The target is a cupredoxin domain-containing protein from Alicyclobacillus, possibly just one domain of it, and the binder is a 123-residue nanobody. The site combines a target loop stretch with neighbouring strands.

Target sequence: MSALRCGFALRVASALVGVTCALWSFVPAKVAYANVSLKITIRDEGIAPLAFSAKQGELVQIDVVNQGTRTHNLVIPAFYIFTQNLNPGEDVQASFRPDKTGRFPYYSDTGGKPEPGISGTMTVNP

Starting nanobody: QVQLVESGGGLVQAGGSLRLSCAASESISNLFAVGWFRQAPGPEREFVATIVIKGGIIYYRNSVKGRFTISRDNAKNTVYLQMNNMKPEDTAVYYCAARRRPYSRLDSGYDYWGQGTQVTVSS

Predicted structure:
């Protein structure tokens, strides 16, 4: 029933006649995934938020901003997120759909090594 | 070895739209990422948008998010940059660039570059 117009008449519990169910029933409706949109702020001494959650397959959009005085970046290796080095005041948006569940670190590793104290946890639920 | 050819640049009024195309000489499925960079008069080329081909990860420079959309058509080996609500500060030569291997930074590892296409936004 991939192209079902309105064969299941549960929406026709009223006496609206079968035509009304078929007439205003939508062609194949796709379930829209909810977007997760957040801002990750990096400073010289930390990162905010320290945690966030998403569902597997959900579109995640992250605005990454460096509000520190040193260069920083954002890395989420589990999902191949590797931003450029951001000078103070610079930002970048990344978007992706996480394809696995679990708890995954995100951090700044400007200079090739994780910066102490600039890390958080992304949780991906089923 | 891959050649990239940009097209679609030109003159547009502020608030207008242009669509840039980047045609690759081979399947873009063999590439890790394809991106758009731009250079205004001045020394620095800046990142604009990138799509990581496997997984469909998309990056935008924050000043263009909501206005620019990167997309691809694998059958045509082409990556597009739809530029809407254009502003005079978008005036630049736009370059398509590609890389084959993952790197730890978004703005590095692009070994293949197009010739550039001029985009001019008049007020």
């Amino acid at each position: 029933m991939s192209a079902l117009r309105c064969g299941f008449a549960l929406r026709v519990a009223s006496a609206l006649v079968g035509v009304t169910c078929a007439l205003w029933s939508f062609v194949p409706a796709k379930v829209a995934y909810a977007n997760v949109s957040l801002k990750i702020t990096i400073r010289d001494e930390g990162i905010a938020p320290l945690a966030f959650s998403a569902k597997q397959g959900e579109l995640v959009q992250i605005d990454v901003v460096n509000q520190g005085t040193r260069t920083h970046n954002l890395v989420i290796p589990a999902f191949y997120i590797f931003t450029q080095n951001l000078n103070p005041g610079e930002d970048v948006q990344a978007s992706f759909r996480p394809d696995k569940t679990g708890r995954f670190p995100y951090y700044s590793d400007t200079g090739g090594k994780p910066e102490p104290g600039i890390s958080g946890t992304m949780t991906v639920n089923p | 070895q891959v050649q990239l050819v940009e097209s679609g640049g030109g003159l547009v009024q502020a608030g207008g739209s242009l669509r840039l195309s980047c045609a690759a000489s081979e399947s873009i499925s063999n590439l890790f990422a394809v991106g758009w960079f731009r250079q205004a008069p001045g020394p620095e080329r800046e990142f604009v948008a990138t799509i990581v081909i496997k997984g469909g990860i998309i990056y935008y420079r924050n000043s263009v998010k909501g206005r620019f959309t990167i997309s691809r058509d694998n059958a045509k080996n082409t990556v597009y940059l739809q530029m809407n609500n254009m502003k005079p500060e978008d005036t630049a030569v736009y370059y398509c660039a590609a890389r084959r291997r993952p790197y730890s930074r978004l703005d590095s590892g692009y070994d293949y570059w197009g010739q550039g296409t001029q985009v001019t936004v008049s007020s």

Residues are numbered sequentially along each chain, not by an antibody scheme. Every structure here is computed, and every verdict on binding is a prediction, not a measurement.

The target's loop stretch runs from Phe79 to Gln84, and its strands supply Asp63 and Asp91 through Phe96. At the start, the nanobody's Ile58 and Tyr60 form backbone hydrogen bonds with the target's Ser95 and Gln93, while its Ile57, Tyr59 and CDR3 meet the loop. This design is the first running best, and all mutations are in the nanobody.

The first mutant changes phenylalanine 32 to tyrosine in CDR1, and predicted binding is essentially unchanged. Phe32 has no lasting contact with the target, and the tyrosine only grazes the target's Tyr80, so its added hydroxyl seems to have little to do. The starting design stays.

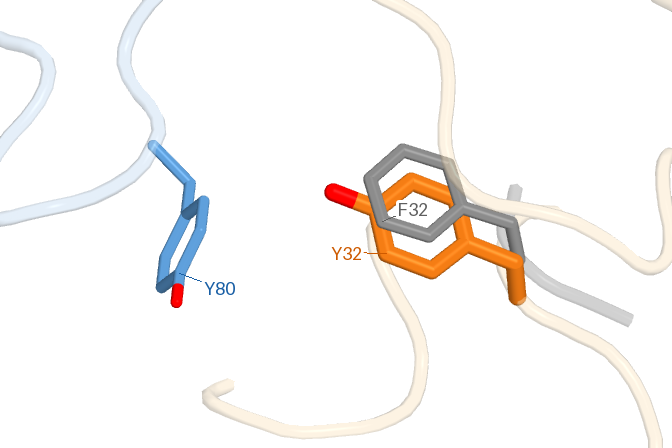
Phenylalanine 32 to tyrosine beside the target's Tyr80, with the old side chain gray, the new one orange and target residues blue. In every panel, a dashed line is a polar contact in that particular model; the discussion ignores those that don't recur across predictions.

Next come isoleucine 57 to threonine and tyrosine 59 to arginine in CDR2, with aspartate 107 to isoleucine in CDR3. Predicted binding is reduced, and the mutant cannot be placed reliably. Ile57 had rested against the target's Tyr80, Ile81 and Phe96, Tyr59 had hydrogen-bonded to the loop backbone, and Asp107 had touched Gln84. A smaller, polar threonine probably suits that hydrophobic patch poorly, but the three effects cannot be separated.

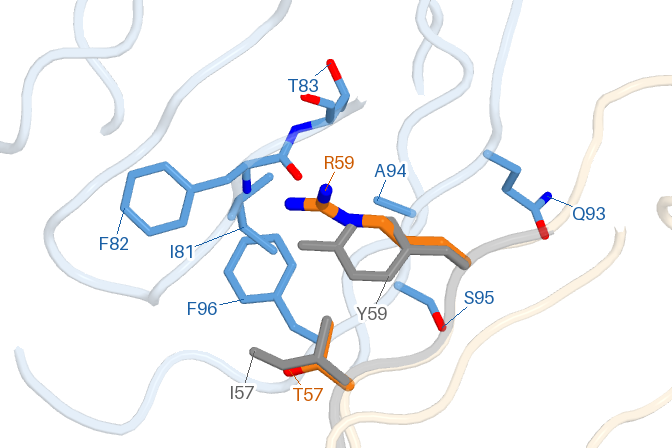
Tyrosine 59 to arginine and isoleucine 57 to threonine, overlaid on the earlier pose near the target's Ile81, Phe82 and Phe96.

Changing glycine 55 to leucine in CDR2 is predicted to stabilize the complex greatly. Glycine has no side chain to offer and makes no steady contact, whereas leucine lies against the target's Tyr80. Covering an aromatic ring with a branched hydrocarbon plausibly buries more nonpolar surface. This mutant becomes the running best.

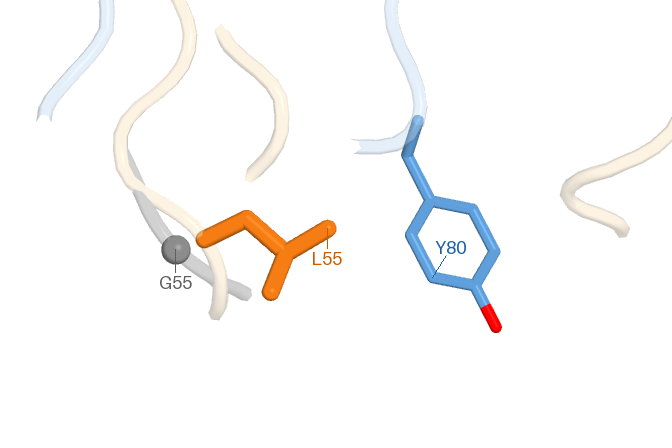
Glycine 55 to leucine, with the target's Tyr80.

With arginine 105 to proline in CDR3, predicted binding falls sharply and no dependable pose emerges. Arg105 only brushes the target from Phe82 to Asn85, so lost contacts hardly explain this. Proline restricts the backbone, perhaps in a way CDR3 cannot accommodate with its present sequence.

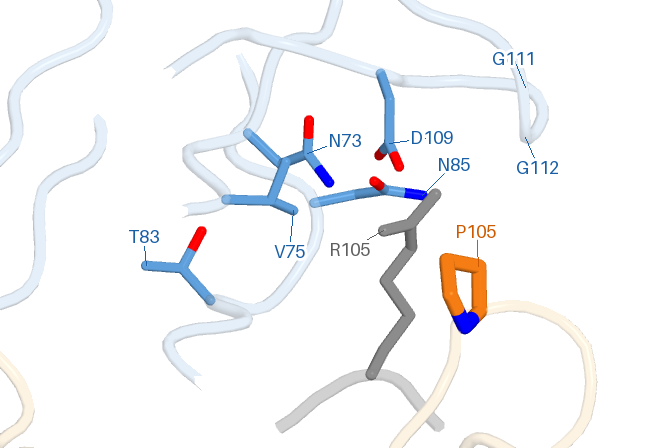
Arginine 105 to proline, overlaid on the earlier pose near the target's Thr83 and Asn85.

Another mutant combines isoleucine 58 to serine, proline 102 to leucine and arginine 105 to serine. Predicted binding is much reduced, and the binder's position becomes uncertain. In the running best, CDR3's Pro102 sits against the target's Tyr80 and Ile58 bonds to Ser95. Serine could in principle keep that backbone bond, but no single mutation can be blamed from this mutant.

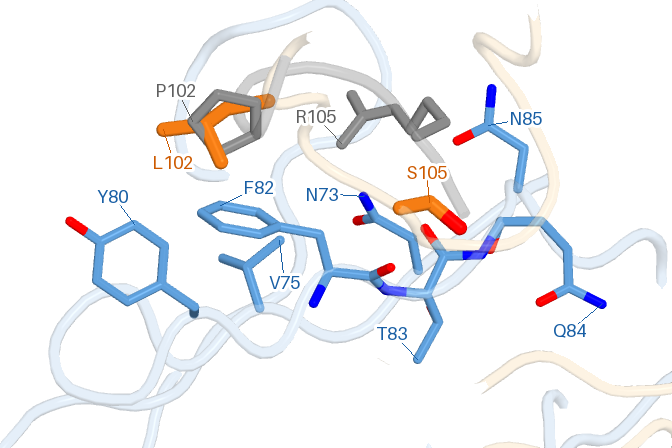
Arginine 105 to serine and proline 102 to leucine, overlaid on the earlier pose near the target's Tyr80 and Phe82 through Asn85.

Tyrosine 59 to valine, on its own, is predicted to destabilize the complex severely. Tyr59 hydrogen-bonds to the backbone of the target's Phe82 and nestles against Phe82 and Ala94, bridging loop and strand. Valine has neither the reach nor the hydroxyl, which may be why no trustworthy pose is found.

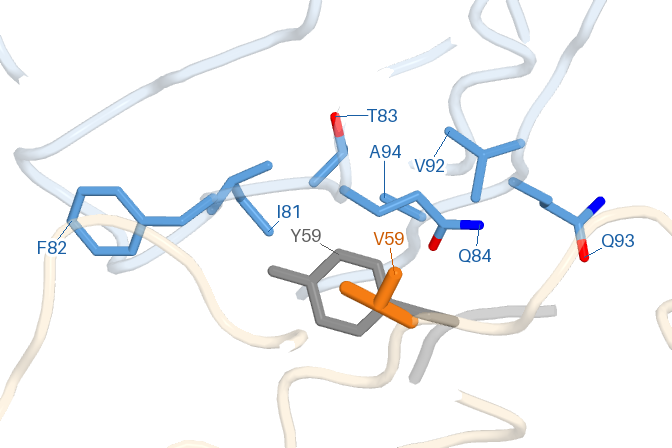
Tyrosine 59 to valine, with the target's Phe82, Ala94 and their neighbours.

Phenylalanine 32 to lysine, tyrosine 59 to alanine and arginine 105 to asparagine together cut predicted binding steeply, leaving the pose unresolved. The mutant gives up the Tyr59 bridge and also Phe32, which in the running best leans on the target's Tyr80. Given the valine result, alanine could be enough, though it is not isolated here.

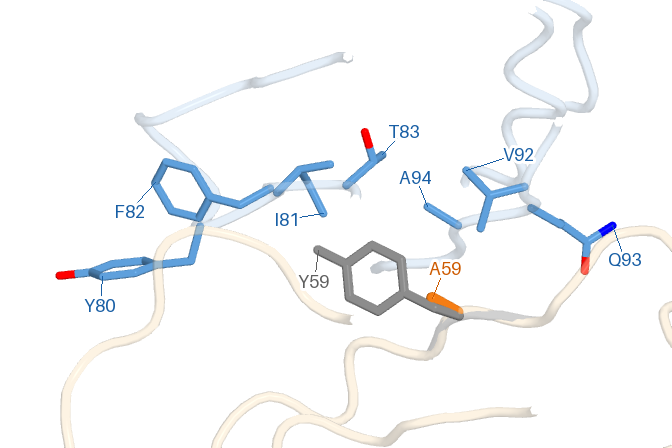
Tyrosine 59 to alanine, overlaid on the earlier pose near the target's Tyr80, Phe82 and Ala94.

Arginine 105 to serine, now alone, also greatly reduces predicted binding. Serine makes no sustained contact, and the damage spreads. The nanobody's Leu106 loses its backbone hydrogen bond to the target's Phe82, and both Leu106 and Asp107 come away from Gln84. Position 105 seems to matter for how it holds its neighbours.

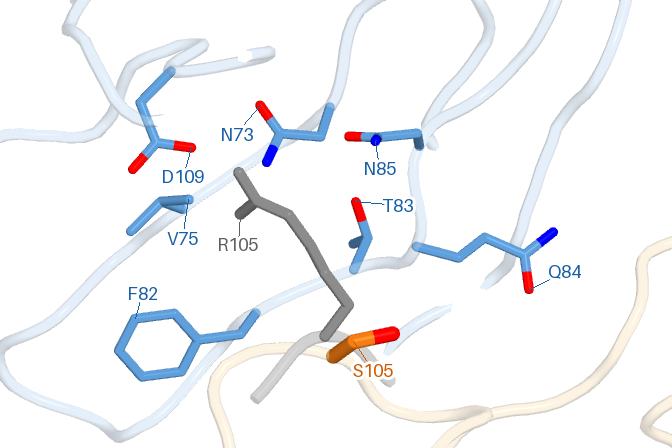
Arginine 105 to serine, with the target's Phe82 through Asn85.

Phenylalanine 32 to tyrosine returns, this time alongside Leu55, and predicted binding is improved. The contacts do not explain it well: the touch on the target's Tyr80 gets lighter, while the distant framework Lys65 settles against the target's Asp63. Tyr32 joins Leu55 in the running best.

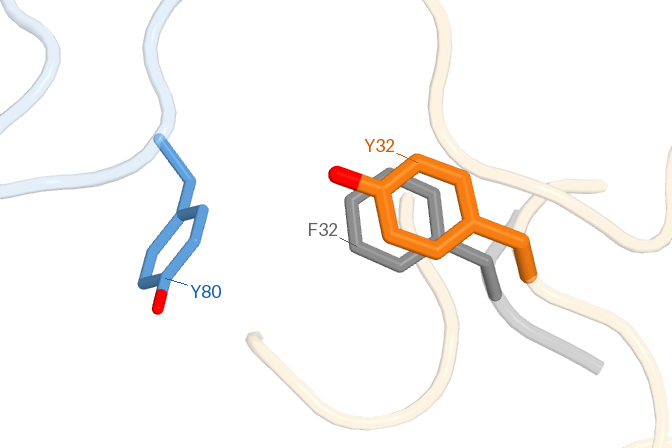
Phenylalanine 32 to tyrosine in the Leu55 design, with the target's Tyr80.

Repeating arginine 105 to proline on this background is predicted to destabilize the complex heavily. Here Arg105 lies against the target's Asn85 and hydrogen-bonds to it. Proline cannot donate such a bond, and the mutant finds no convincing placement.

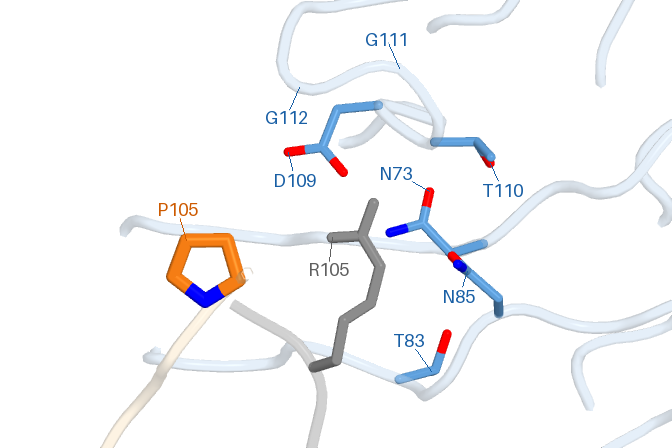
Arginine 105 to proline in the Tyr32 design, overlaid on the earlier pose near the target's Thr83 and Asn85.

Next door, serine 104 to glycine leaves predicted binding far lower and the pose in doubt. Ser104 merely skims the target's Phe82 and Thr83, so contacts offer little explanation. Glycine may make this version of CDR3 too flexible.

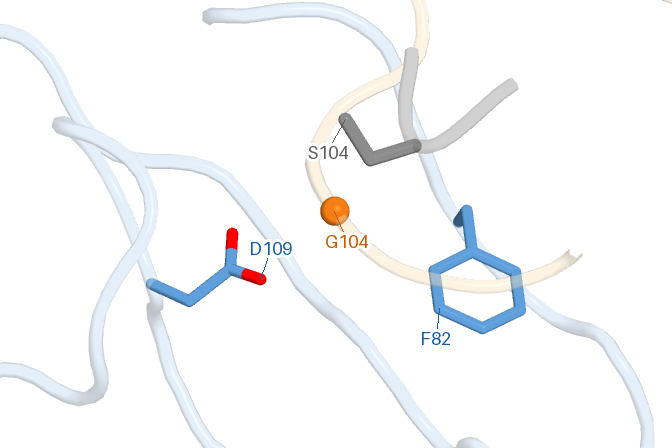
Serine 104 to glycine, with the target's Phe82 and Asp109.

The following mutant joins serine 104 to glycine, arginine 105 to proline and leucine 106 to proline, and predicted binding improves. Gly104 stays marginal, and Pro105 trades the bond to Asn85 for contact with the target's Gln84. Pro106 fits against Thr83 and Gln84, which Leu106 was only brushing. The nanobody's Tyr103 now meets Tyr80 and Phe82, although Tyr59 loses its packing with Phe82.

Two of these mutations lower predicted binding when made singly, so context matters. Glycine may permit a turn that the paired prolines then stiffen, but Pro106 is never tested alone and the credit belongs to the set. All three enter the running best.

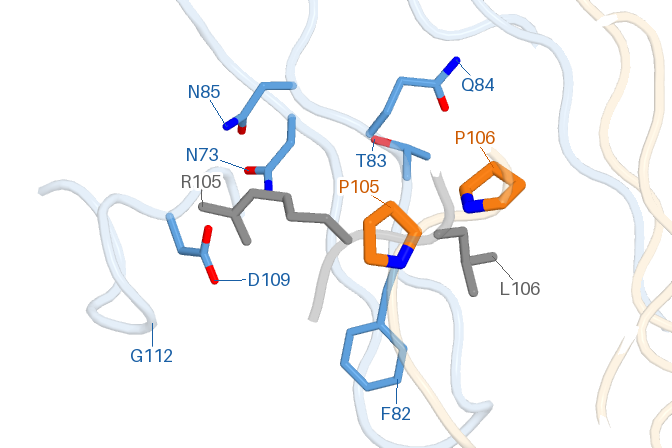
Arginine 105 to proline and leucine 106 to proline, with the target's Phe82 through Asn85.

Tyrosine 59 to histidine, proline 105 to histidine and aspartate 107 to glutamine together bring a large drop in predicted binding, with no credible pose. Pro105 and Asp107 had both touched the target's Gln84, and Tyr59 had reached Phe82, Thr83 and Ala94. Histidine is aromatic but may be too short for that span, though any of the three could contribute.

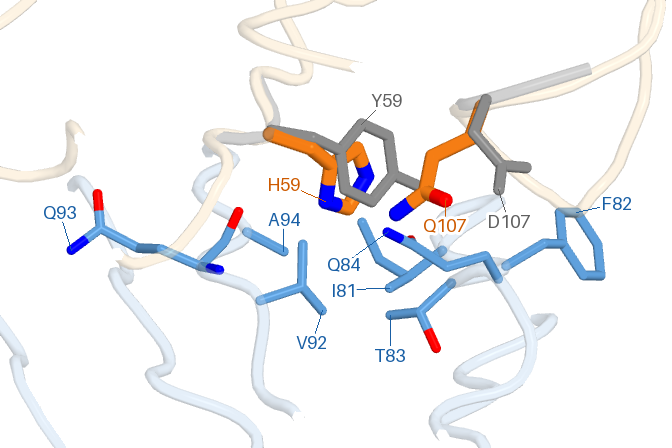
Tyrosine 59 to histidine and aspartate 107 to glutamine, overlaid on the earlier pose near the target's Phe82, Gln84 and Ala94.

Proline 105 to leucine is predicted to destabilize the complex markedly. Leucine fails to keep the contact with the target's Gln84, and the binder shifts. Its Tyr103 leaves Tyr80, Pro106 leaves Thr83, and Lys65 loses its packing with Asp63. New contacts, including a Tyr32 hydrogen bond to the Tyr80 backbone, do not compensate. The remodelled loop probably relies on proline's ring for its shape.

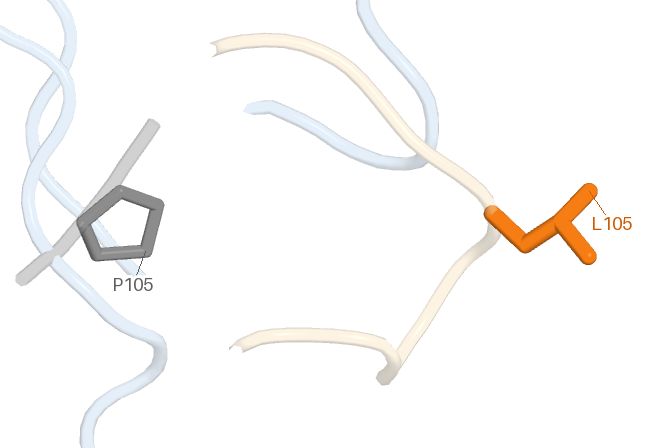
Proline 105 to leucine, with the old binder overlaid on the new pose and no target residue close enough to draw.

With tyrosine 59 to glutamine, predicted binding is greatly reduced and the pose is again unreliable. Glutamine can donate a hydrogen bond, but it is shorter and floppier than tyrosine. Reaching the target's Phe82 backbone while covering Thr83 and Ala94 seems to take both ring and hydroxyl.

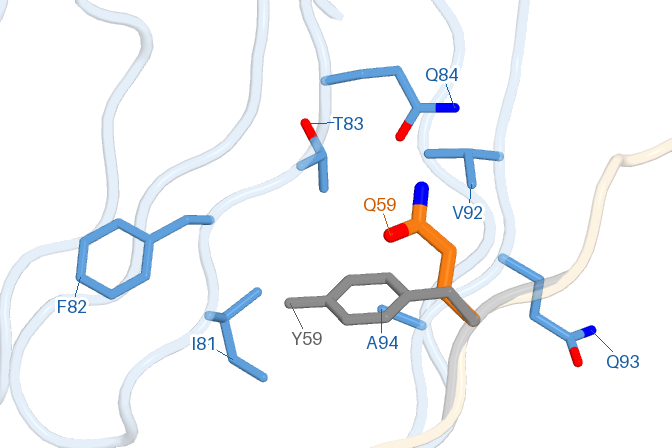
Tyrosine 59 to glutamine, overlaid on the earlier pose near the target's Phe82, Thr83 and Ala94.

The best design overall carries Tyr32, Leu55, Gly104, Pro105 and Pro106. Its predicted binding is far better than the start's, and its interface is modelled with confidence.

Final nanobody: QVQLVESGGGLVQAGGSLRLSCAASESISNLYAVGWFRQAPGPEREFVATIVIKLGIIYYRNSVKGRFTISRDNAKNTVYLQMNNMKPEDTAVYYCAARRRPYGPPDSGYDYWGQGTQVTVSS

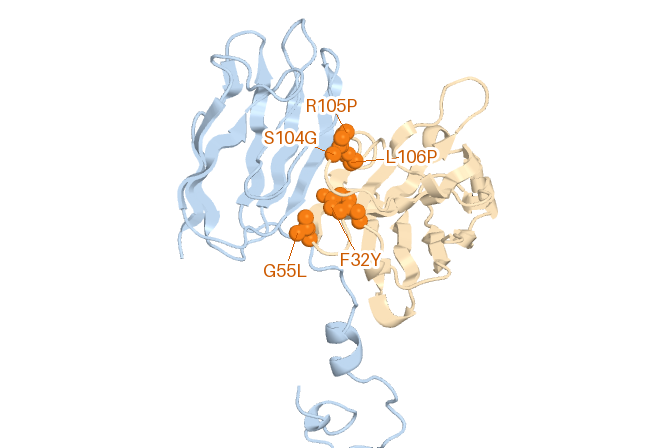
The final complex, with the target pale blue, the binder pale orange and side chains that differ from the start as orange spheres.

The predictions favor a binder that covers the target's Tyr80 with hydrophobic and aromatic side chains, here Leu55, Ile57 and Tyr103, and keeps tyrosine at 59 to bond with the Phe82 backbone. Tyrosine at 32 helps once Leu55 is present. Along the target's strands, the best design retains backbone bonds from Ile58 to Ser95 and Tyr60 to Gln93, a hydrogen bond from Asn62 to Asp91, and a salt bridge from Lys65 to Asp63, though none of these positions is tested alone.

Near the target's Thr83 and Gln84, the predictions favor Gly104, Pro105 and Pro106 as a unit, with Asp107 beside them. They disfavor replacing Tyr59, or changing position 104 or 105 in isolation, even where the side chain appears to touch very little.